# Nanobody edits against CriR

The target is the transcriptional regulator CriR from Enterobacterales.

Target sequence: MTEPLTLLIVEDETLLAEMHAEYIRHIPGFKQIWLAGNLAQARMMIDRFKPGLILLDNYLPDGKGITLLHELMQSRYPGGVVFTTAASDMETVAEAVT

Starting nanobody, numbered sequentially: QVQLQESGGGLVQPGGSLRLSCAASGDNFRITRAGWYRQAPGHQRELVAVKLTLVGGTYTESVKGRFTISRDNARKMVYLQMNSLKPEDTAVYYCNARAFVTEGGFTELLEYWGQGTQVTVSS

This is the structural model for those sequences.
């Protein structure tokens, strides 16, 4: 029940990814934080690392994040997914961790 | 792998100035957060200043208005300009960075520390 949280940020905008990472670092319990800049990389990292939480942007260079969200829902992926489409998305991440 | 190397410490009179530098080296990294910490004998290490890429520096109260953190992203350098130095600023100063590091095609957020540089302020 107290397993350390791991996070994958899926975001192609480098400065926004930096902002997300720094906000998350203020939340205790995250062991590792990874970054994928496109959907192809995200799929590979999800398969390899099985992150406990995924912060997923919709607009990526190789497609829409909603397609990955649907794949994860169909496979009943055990990790959480937060779809980042609004200014309050980081508050949602904080609530999901607590 | 990222390495941080501080320089610019030394002995200075009260009211003087020093500029600390921190060189970051390594492959395939991008600093997301840079900071300076200090530790005086018998005290816990404390934050002095921190800077993210797009925002101005954040400072501990005792150094506000006297110290300025800055970055040169092209040269992978982090600086701390210390003005109006006081004896209570005497400490070992450590460079700290969080960075996205890419290894084997995968990018991870990691944290690094320098070895420290001594700053001594005495009359």
């Amino acid at each position: 029940m107290t397993e350390p949280l791991t996070l994958l940020i899926v975001e192609d905008e480098t400065l926004l990814a930096e902002m997300h990472a720094e906000y998350i670092r203020h939340i205790p319990g995250f062991k590792q934080i990874w970054l994928a800049g496109n959907l192809a990389q995200a799929r590979m990292m999800i398969d390899r690392f099985k992150p406990g939480l995924i912060l997923l942007d919709n607009y990526l260079p190789d497609g829409k994040g909603i397609t990955l969200l649907h794949e994860l829902m169909q496979s009943r992926y055990p990790g959480g997914v937060v779809f980042t489409t609004a200014a309050s998305d980081m508050e949602t991440v904080a609530e999901a961790v607590t | 792998q990222v390495q941080l190397q501080e320089s610019g410490g030394g002995l200075v009179q009260p009211g003087g100035s020093l500029r600390l530098s921190c060189a970051a080296s390594g492959d395939n990294f991008r600093i997301t957060r840079a900071g300076w910490y200090r530790q005086a004998p018998g005290h816990q290490r404390e934050l002095v200043a921190v800077k993210l890429t797009l925002v101005g520096g954040t400072y501990t109260e005792s150094v506000k208005g006297r110290f300025t953190i800055s970055r040169d992203n092209a040269r992978k350098m982090v600086y701390l300009q210390m003005n109006s130095l006081k004896p209570e600023d005497t400490a070992v100063y450590y460079c700290n960075a969080r960075a996205f590091v890419t290894e084997g095609g995968f990018t991870e957020l990691l944290e690094y520390w320098g070895q420290g540089t001594q700053v001594t302020v005495s009359s």

All structures and binding outcomes here are computed predictions, not measurements.

## Mutant 1

L54F, F100Y, E108D and L109Y alter the binder's CDR2 and CDR3. Leu54 touches target Leu15; Phe100 covers target Ala17, Glu18, Ala21 and Leu35; and Glu108 and Leu109 lie along the target's Gln32–Trp34 strand.

Introducing these edits sharply decreases predicted affinity relative to the reference, the best design so far. No reliable pose emerges, perhaps because of the added bulk. Edits carry forward only when a mutant becomes the reference.

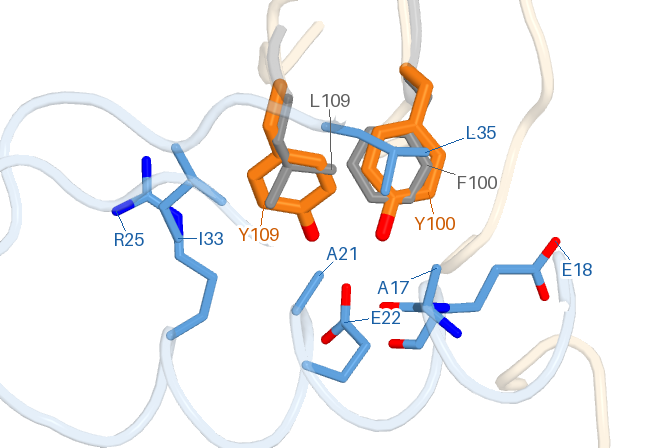
F100Y and L109Y overlaid on the reference pose near target Ala21 and Ile33, with old side chains gray, new ones orange and target residues blue. Dashes in these pictures mark polar contacts in a single prediction; some don't hold up in repeat predictions, and the text doesn't count them.

## Mutant 2

T53Q lengthens a CDR2 residue that touches target Leu15 and hydrogen-bonds to Glu18. L109M replaces the leucine against target Arg25 and Ile33.

This mutant is likely a far poorer binder than the reference. Its placement is uncertain; glutamine may be too long to preserve the hydrogen bond.

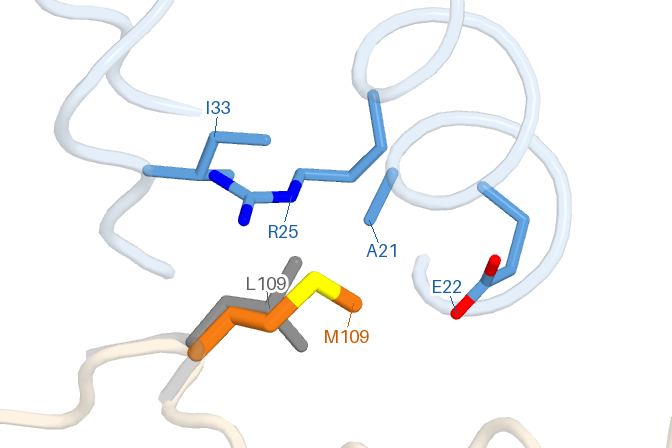
L109M near target Arg25 and Ile33.

## Mutant 3

R30H removes a CDR1 arginine that touches target Thr14 and forms a salt bridge with Glu18. F106W enlarges the ring against target Met45, Arg48 and Phe49.

By the model's reckoning, this mutant binds much more weakly. Without a dependable pose, lost charge and crowding cannot be separated.

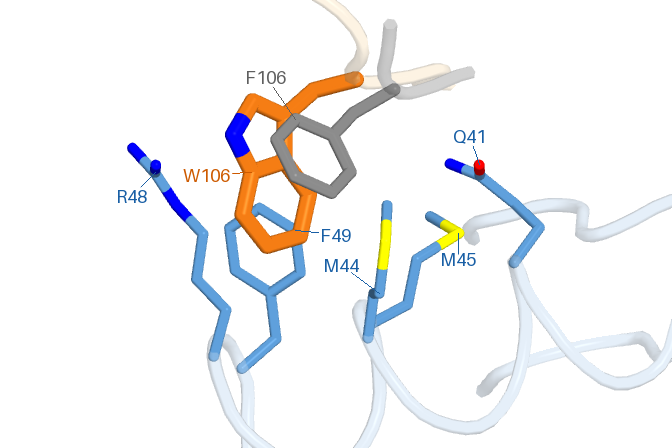
F106W overlaid on the reference pose near target Met45, Arg48 and Phe49.

## Mutant 4

T32I replaces a CDR1 threonine that touches target Glu18 and hydrogen-bonds to Glu22. L54G, F100W and E108R alter contacts with target Leu15, Ala21 and Trp34, respectively.

The probable result is a loss in affinity. The pose is unresolved, but isoleucine lacks a hydrogen-bonding side chain, and tryptophan may overfill Phe100's site.

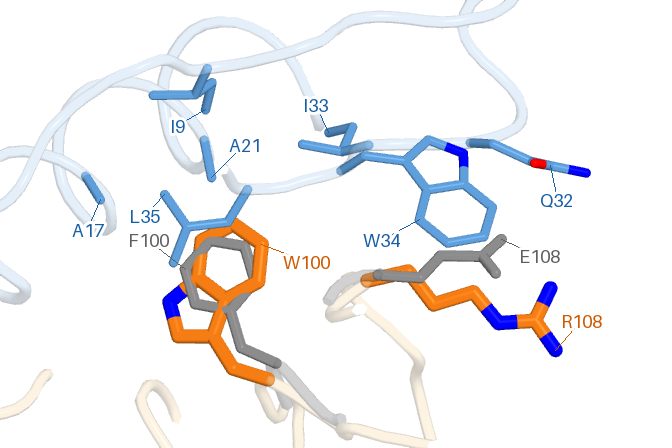
F100W and E108R near target Ala21 and Trp34.

## Mutant 5

T32H puts a ring beside target Glu18 and Glu22. G105S replaces a CDR3 glycine whose backbone hydrogen-bonds to target Gln41.

Introducing the pair greatly lowers predicted affinity. The model finds no clear pose. Histidine may crowd the target helix, or the loop may need glycine's flexibility.

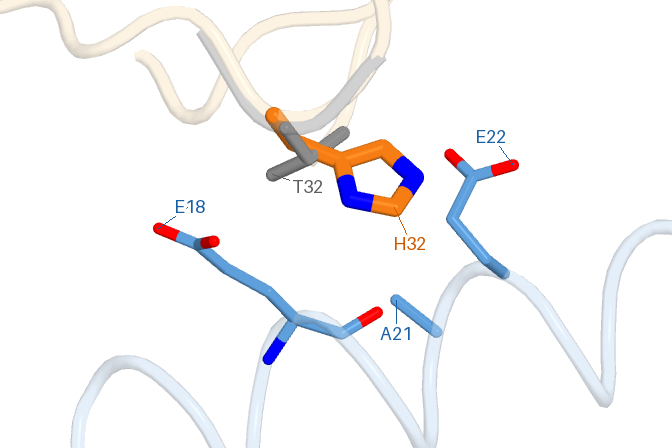
T32H overlaid on the reference pose near target Glu18 and Glu22.

## Mutant 6

R30Y, L52Y, F100W and E108T replace residues touching target Thr14, Glu22, Ala21 and Trp34, respectively.

This combination is likely far poorer than the reference. No trustworthy pose results; the larger rings at binder positions 52 and 100 may fit badly against the helix.

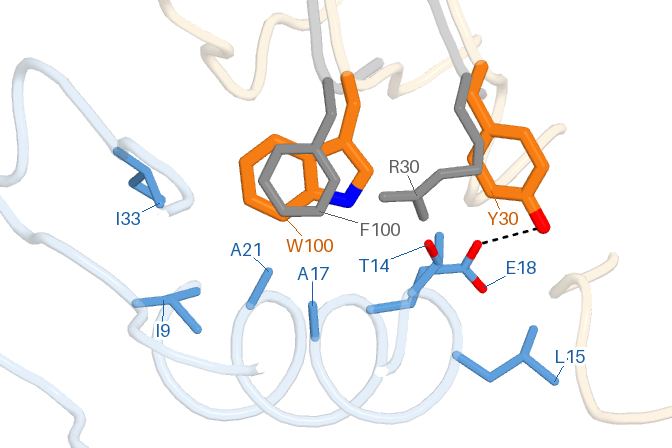
F100W and R30Y near target Thr14, Glu18 and Ala21.

## Mutant 7

T53S and L54G trim the CDR2 side chains touching target Leu15. A34S in CDR1 and G104D in CDR3 change residues without stable target contacts.

The model rates this mutant a stronger binder, and it becomes the reference. Ser53 keeps the hydrogen bond to target Glu18, while the other edited residues make no lasting contact. Binder Phe106 gains packing on target Trp34, and Glu108 loses its hydrogen bond to target Gln32. CDR3 may sit better, but no individual edit can be credited.

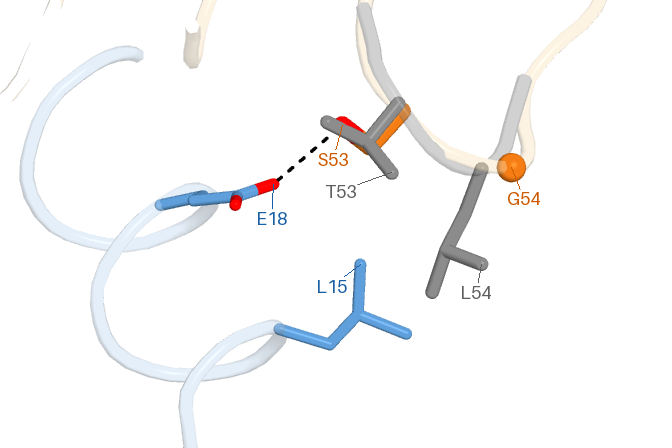
T53S and L54G near target Leu15 and Glu18.

## Mutant 8

T32R and S53L replace hydroxyl-bearing residues that hydrogen-bond to target Glu22 and Glu18, respectively.

Affinity probably falls steeply, and no convincing pose appears. Arginine complements the acidic helix in charge, but both replacements may be too large.

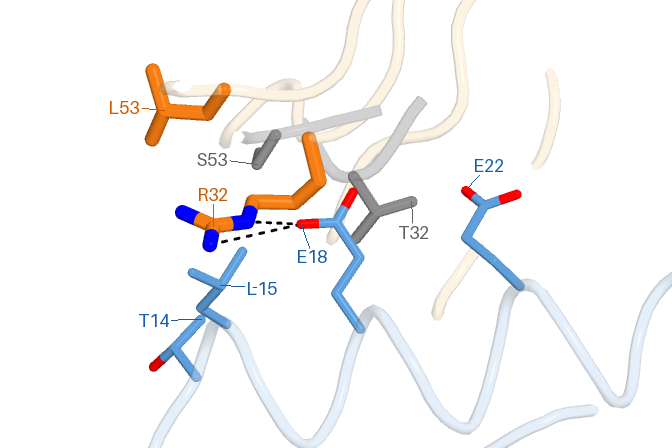
T32R and S53L near target Glu18 and Glu22.

## Mutant 9

F100R, T107R, E108H and L109R rework CDR3. Phe100 covers target Ala17 and Ala21, and Glu108 touches target Trp34. Thr107 and Leu109 pair backbone to backbone with target Leu35 and Ile33.

Introducing these edits markedly reduces predicted affinity. The pose is undetermined; burying positive charge against this largely nonpolar surface is probably costly.

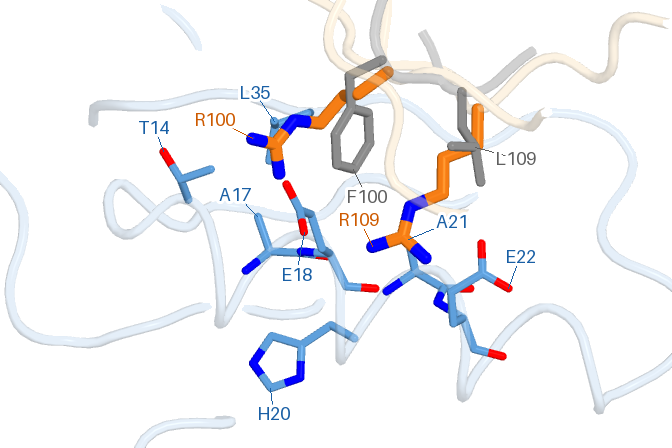
L109R and F100R overlaid on the reference pose near target Ala17, Ala21 and Leu35.

## Mutant 10

T32I and L52I replace residues contacting target Glu22. G54D changes a CDR2 residue clear of the target, and E108R reverses the charge beside target Trp34.

This mutant is likely a much poorer binder. Ile32 still touches target Glu18 and Arg108 still touches Trp34, while Ile52 and Asp54 make no persistent contact. Losing both the hydrogen bond and the packing at target Glu22 may explain the drop.

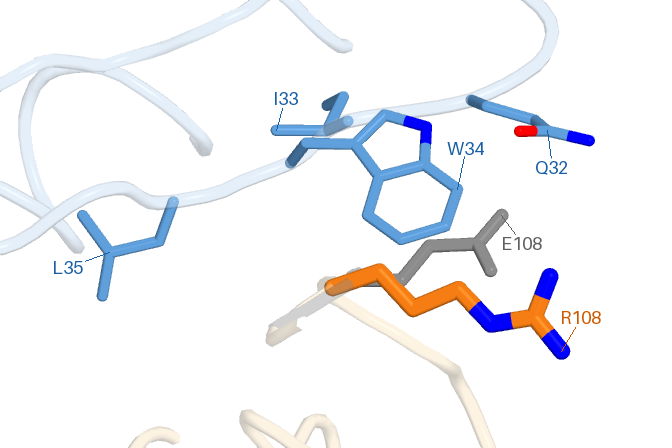
E108R near target Gln32 and Trp34.

## Mutant 11

I31Y enlarges a CDR1 residue that only grazes target Glu18. T32K replaces the hydrogen-bond partner of target Glu22.

By the model's reckoning, binding is far weaker, with no settled pose. Again, a favorable charge may not compensate for extra size at binder position 32.

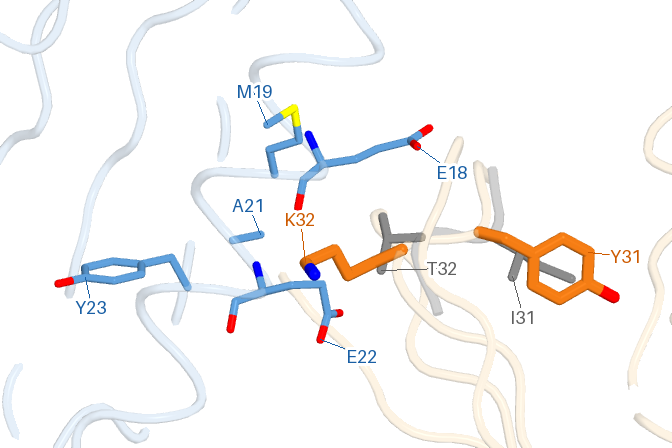
T32K and I31Y overlaid on the reference pose near target Glu18 and Glu22.

## Mutant 12

R33Y removes CDR1's salt bridge with target Glu22. F100W, T107S and L109E alter packing on target Ala21, Leu35 and Ile33.

A large loss in affinity is probable. No reliable pose is available, but Glu109 would bring an acid to a nonpolar site near target Glu22.

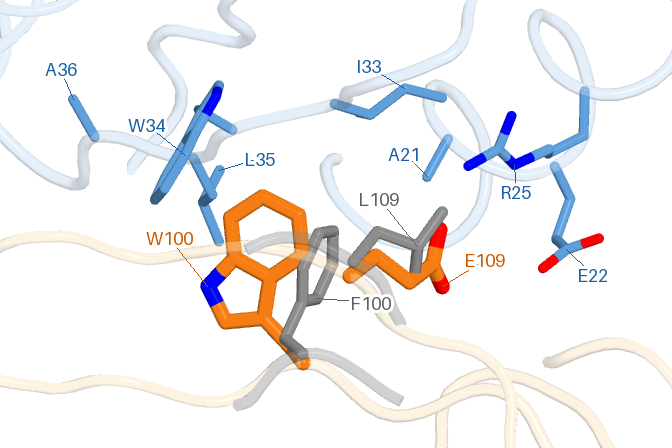
F100W and L109E overlaid on the reference pose near target Ala21, Glu22 and Ile33.

## Mutant 13

S53G removes the hydroxyl bonded to target Glu18. L109F enlarges the side chain against target Ala21 and Ile33.

Introducing both leaves predicted affinity about unchanged, so the reference stands. Phe109 keeps the backbone pairing and also reaches target Glu22 and Arg25. Gly53 loses contact, and binder Arg33 loses its salt bridge. The added packing may offset these polar losses.

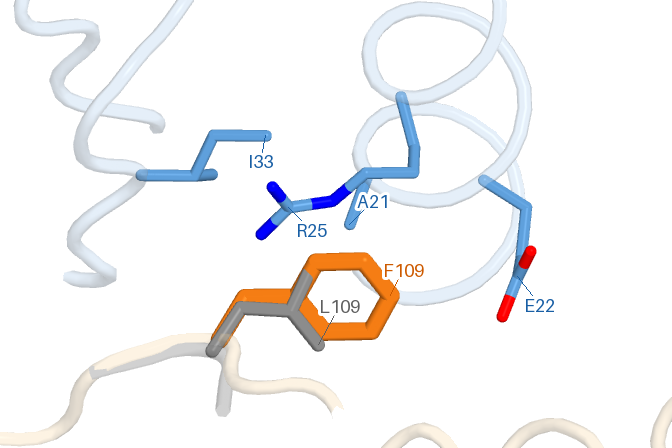
L109F near target Ala21, Glu22, Arg25 and Ile33.

## Mutant 14

G54L restores leucine at a CDR2 position currently clear of the target. R98F replaces a CDR3 arginine that forms a salt bridge with target Glu22 but presses against the like-charged Arg25.

This mutant is likely a better binder and becomes the reference. Leu54 again touches target Leu15, and Phe98 rests on target Arg25. Binder Arg33 shifts its packing from target Glu22 to Arg25 while forming a salt bridge with Glu22. Restored nonpolar contact and a neutral ring against arginine may both help, although Arg33 now meets a like charge.

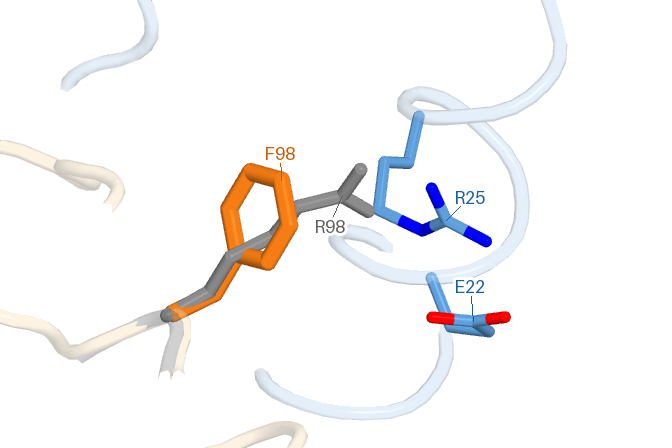
R98F near target Glu22 and Arg25.

## Mutant 15

R30Y replaces an arginine that now only packs against target Thr14. V55G trims a CDR2 residue with no stable contact.

The model rates this mutant a stronger binder, making it the reference. Tyr30 touches target Thr14, Gly55 stays clear, and binder Leu109 loses contact with target Ala21. These contacts do not explain the gain, though it suggests R30Y alone does not account for mutant 6.

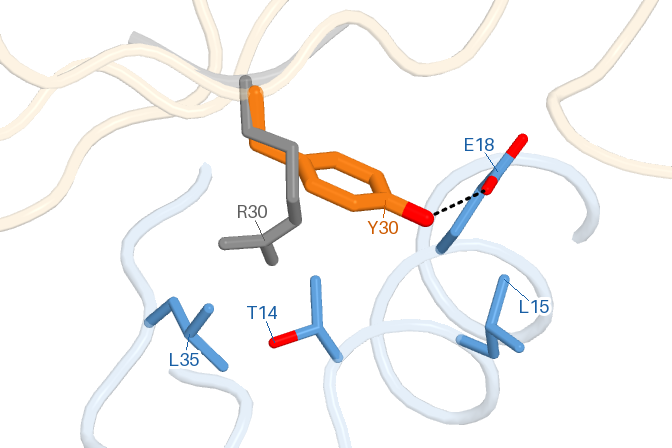
R30Y near target Thr14 and Glu18.

## Mutant 16

R33N removes the salt bridge with target Glu22. F106D replaces the ring against target Trp34, Met45, Arg48 and Phe49.

Affinity probably drops substantially, and the pose is uncertain. Asparagine cannot form the ion pair, and aspartate is likely a poor match for this mostly hydrophobic patch.

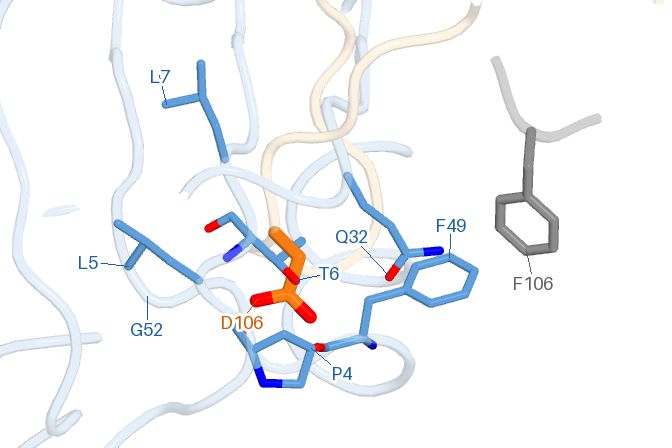
F106D overlaid on the reference pose near target Gln32 and Phe49.

## Mutant 17

T32R replaces the threonine against target Glu18. S53T adds a methyl group to a serine that hydrogen-bonds to the same glutamate.

Introducing these edits sharply decreases predicted affinity, leaving no credible pose. The starting design accommodates Thr53, so Arg32 is the likelier cause.

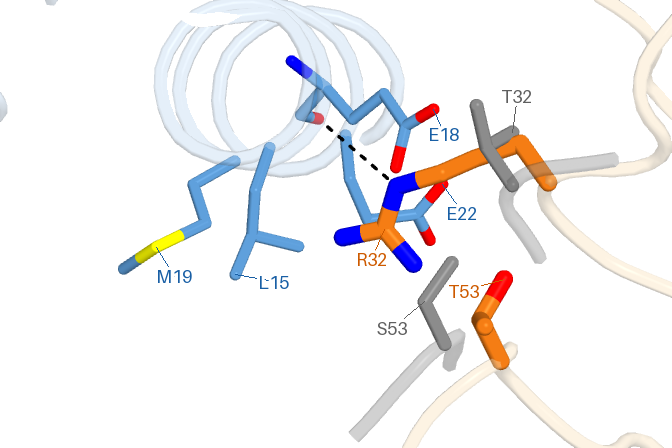
T32R and S53T near target Glu18 and Glu22.

## The resulting design

Mutant 15 is the best overall and is predicted to bind far better than the start. It carries R30Y, A34S, T53S, V55G, R98F and G104D.

Final sequence: QVQLQESGGGLVQPGGSLRLSCAASGDNFYITRSGWYRQAPGHQRELVAVKLSLGGGTYTESVKGRFTISRDNARKMVYLQMNSLKPEDTAVYYCNAFAFVTEDGFTELLEYWGQGTQVTVSS

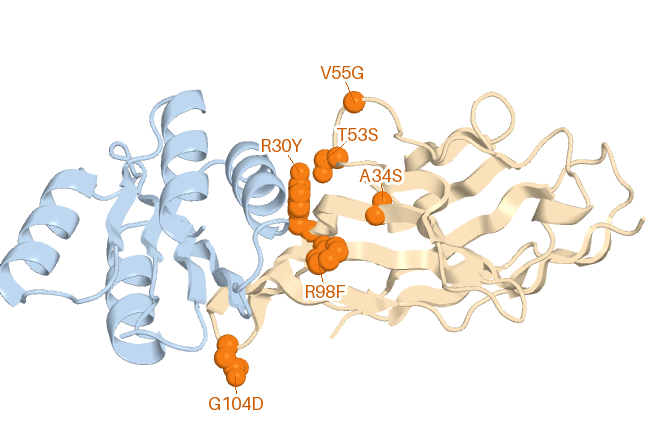
The final complex, with the target pale blue, the binder pale orange and side chains that differ from the start as orange spheres.

## What the predictions favor

CDR3 supplies most of the nonpolar interface. The predictions favor Phe100 over target Ala17, Ala21 and Leu35; Phe106 against target Trp34, Met45, Arg48 and Phe49; and Phe98 against target Arg25. Binder Thr107 and Leu109 pair with the target strand, flanking Glu108 on target Trp34. Phenylalanine also appears tolerable at binder position 109.

Along the target's acidic helix, the favored binder residues are a compact Thr32 and a hydrogen-bonding Ser53 at Glu18, with Arg33 and Leu52 at Glu22. Binder Tyr30 and Leu54 cover target Thr14 and Leu15.

The predictions argue against larger residues at binder positions 32 and 100, long side chains at 53, charges at 100, 106 or 109, and replacing Arg33. Every mutant combines several edits, so these preferences remain inferences.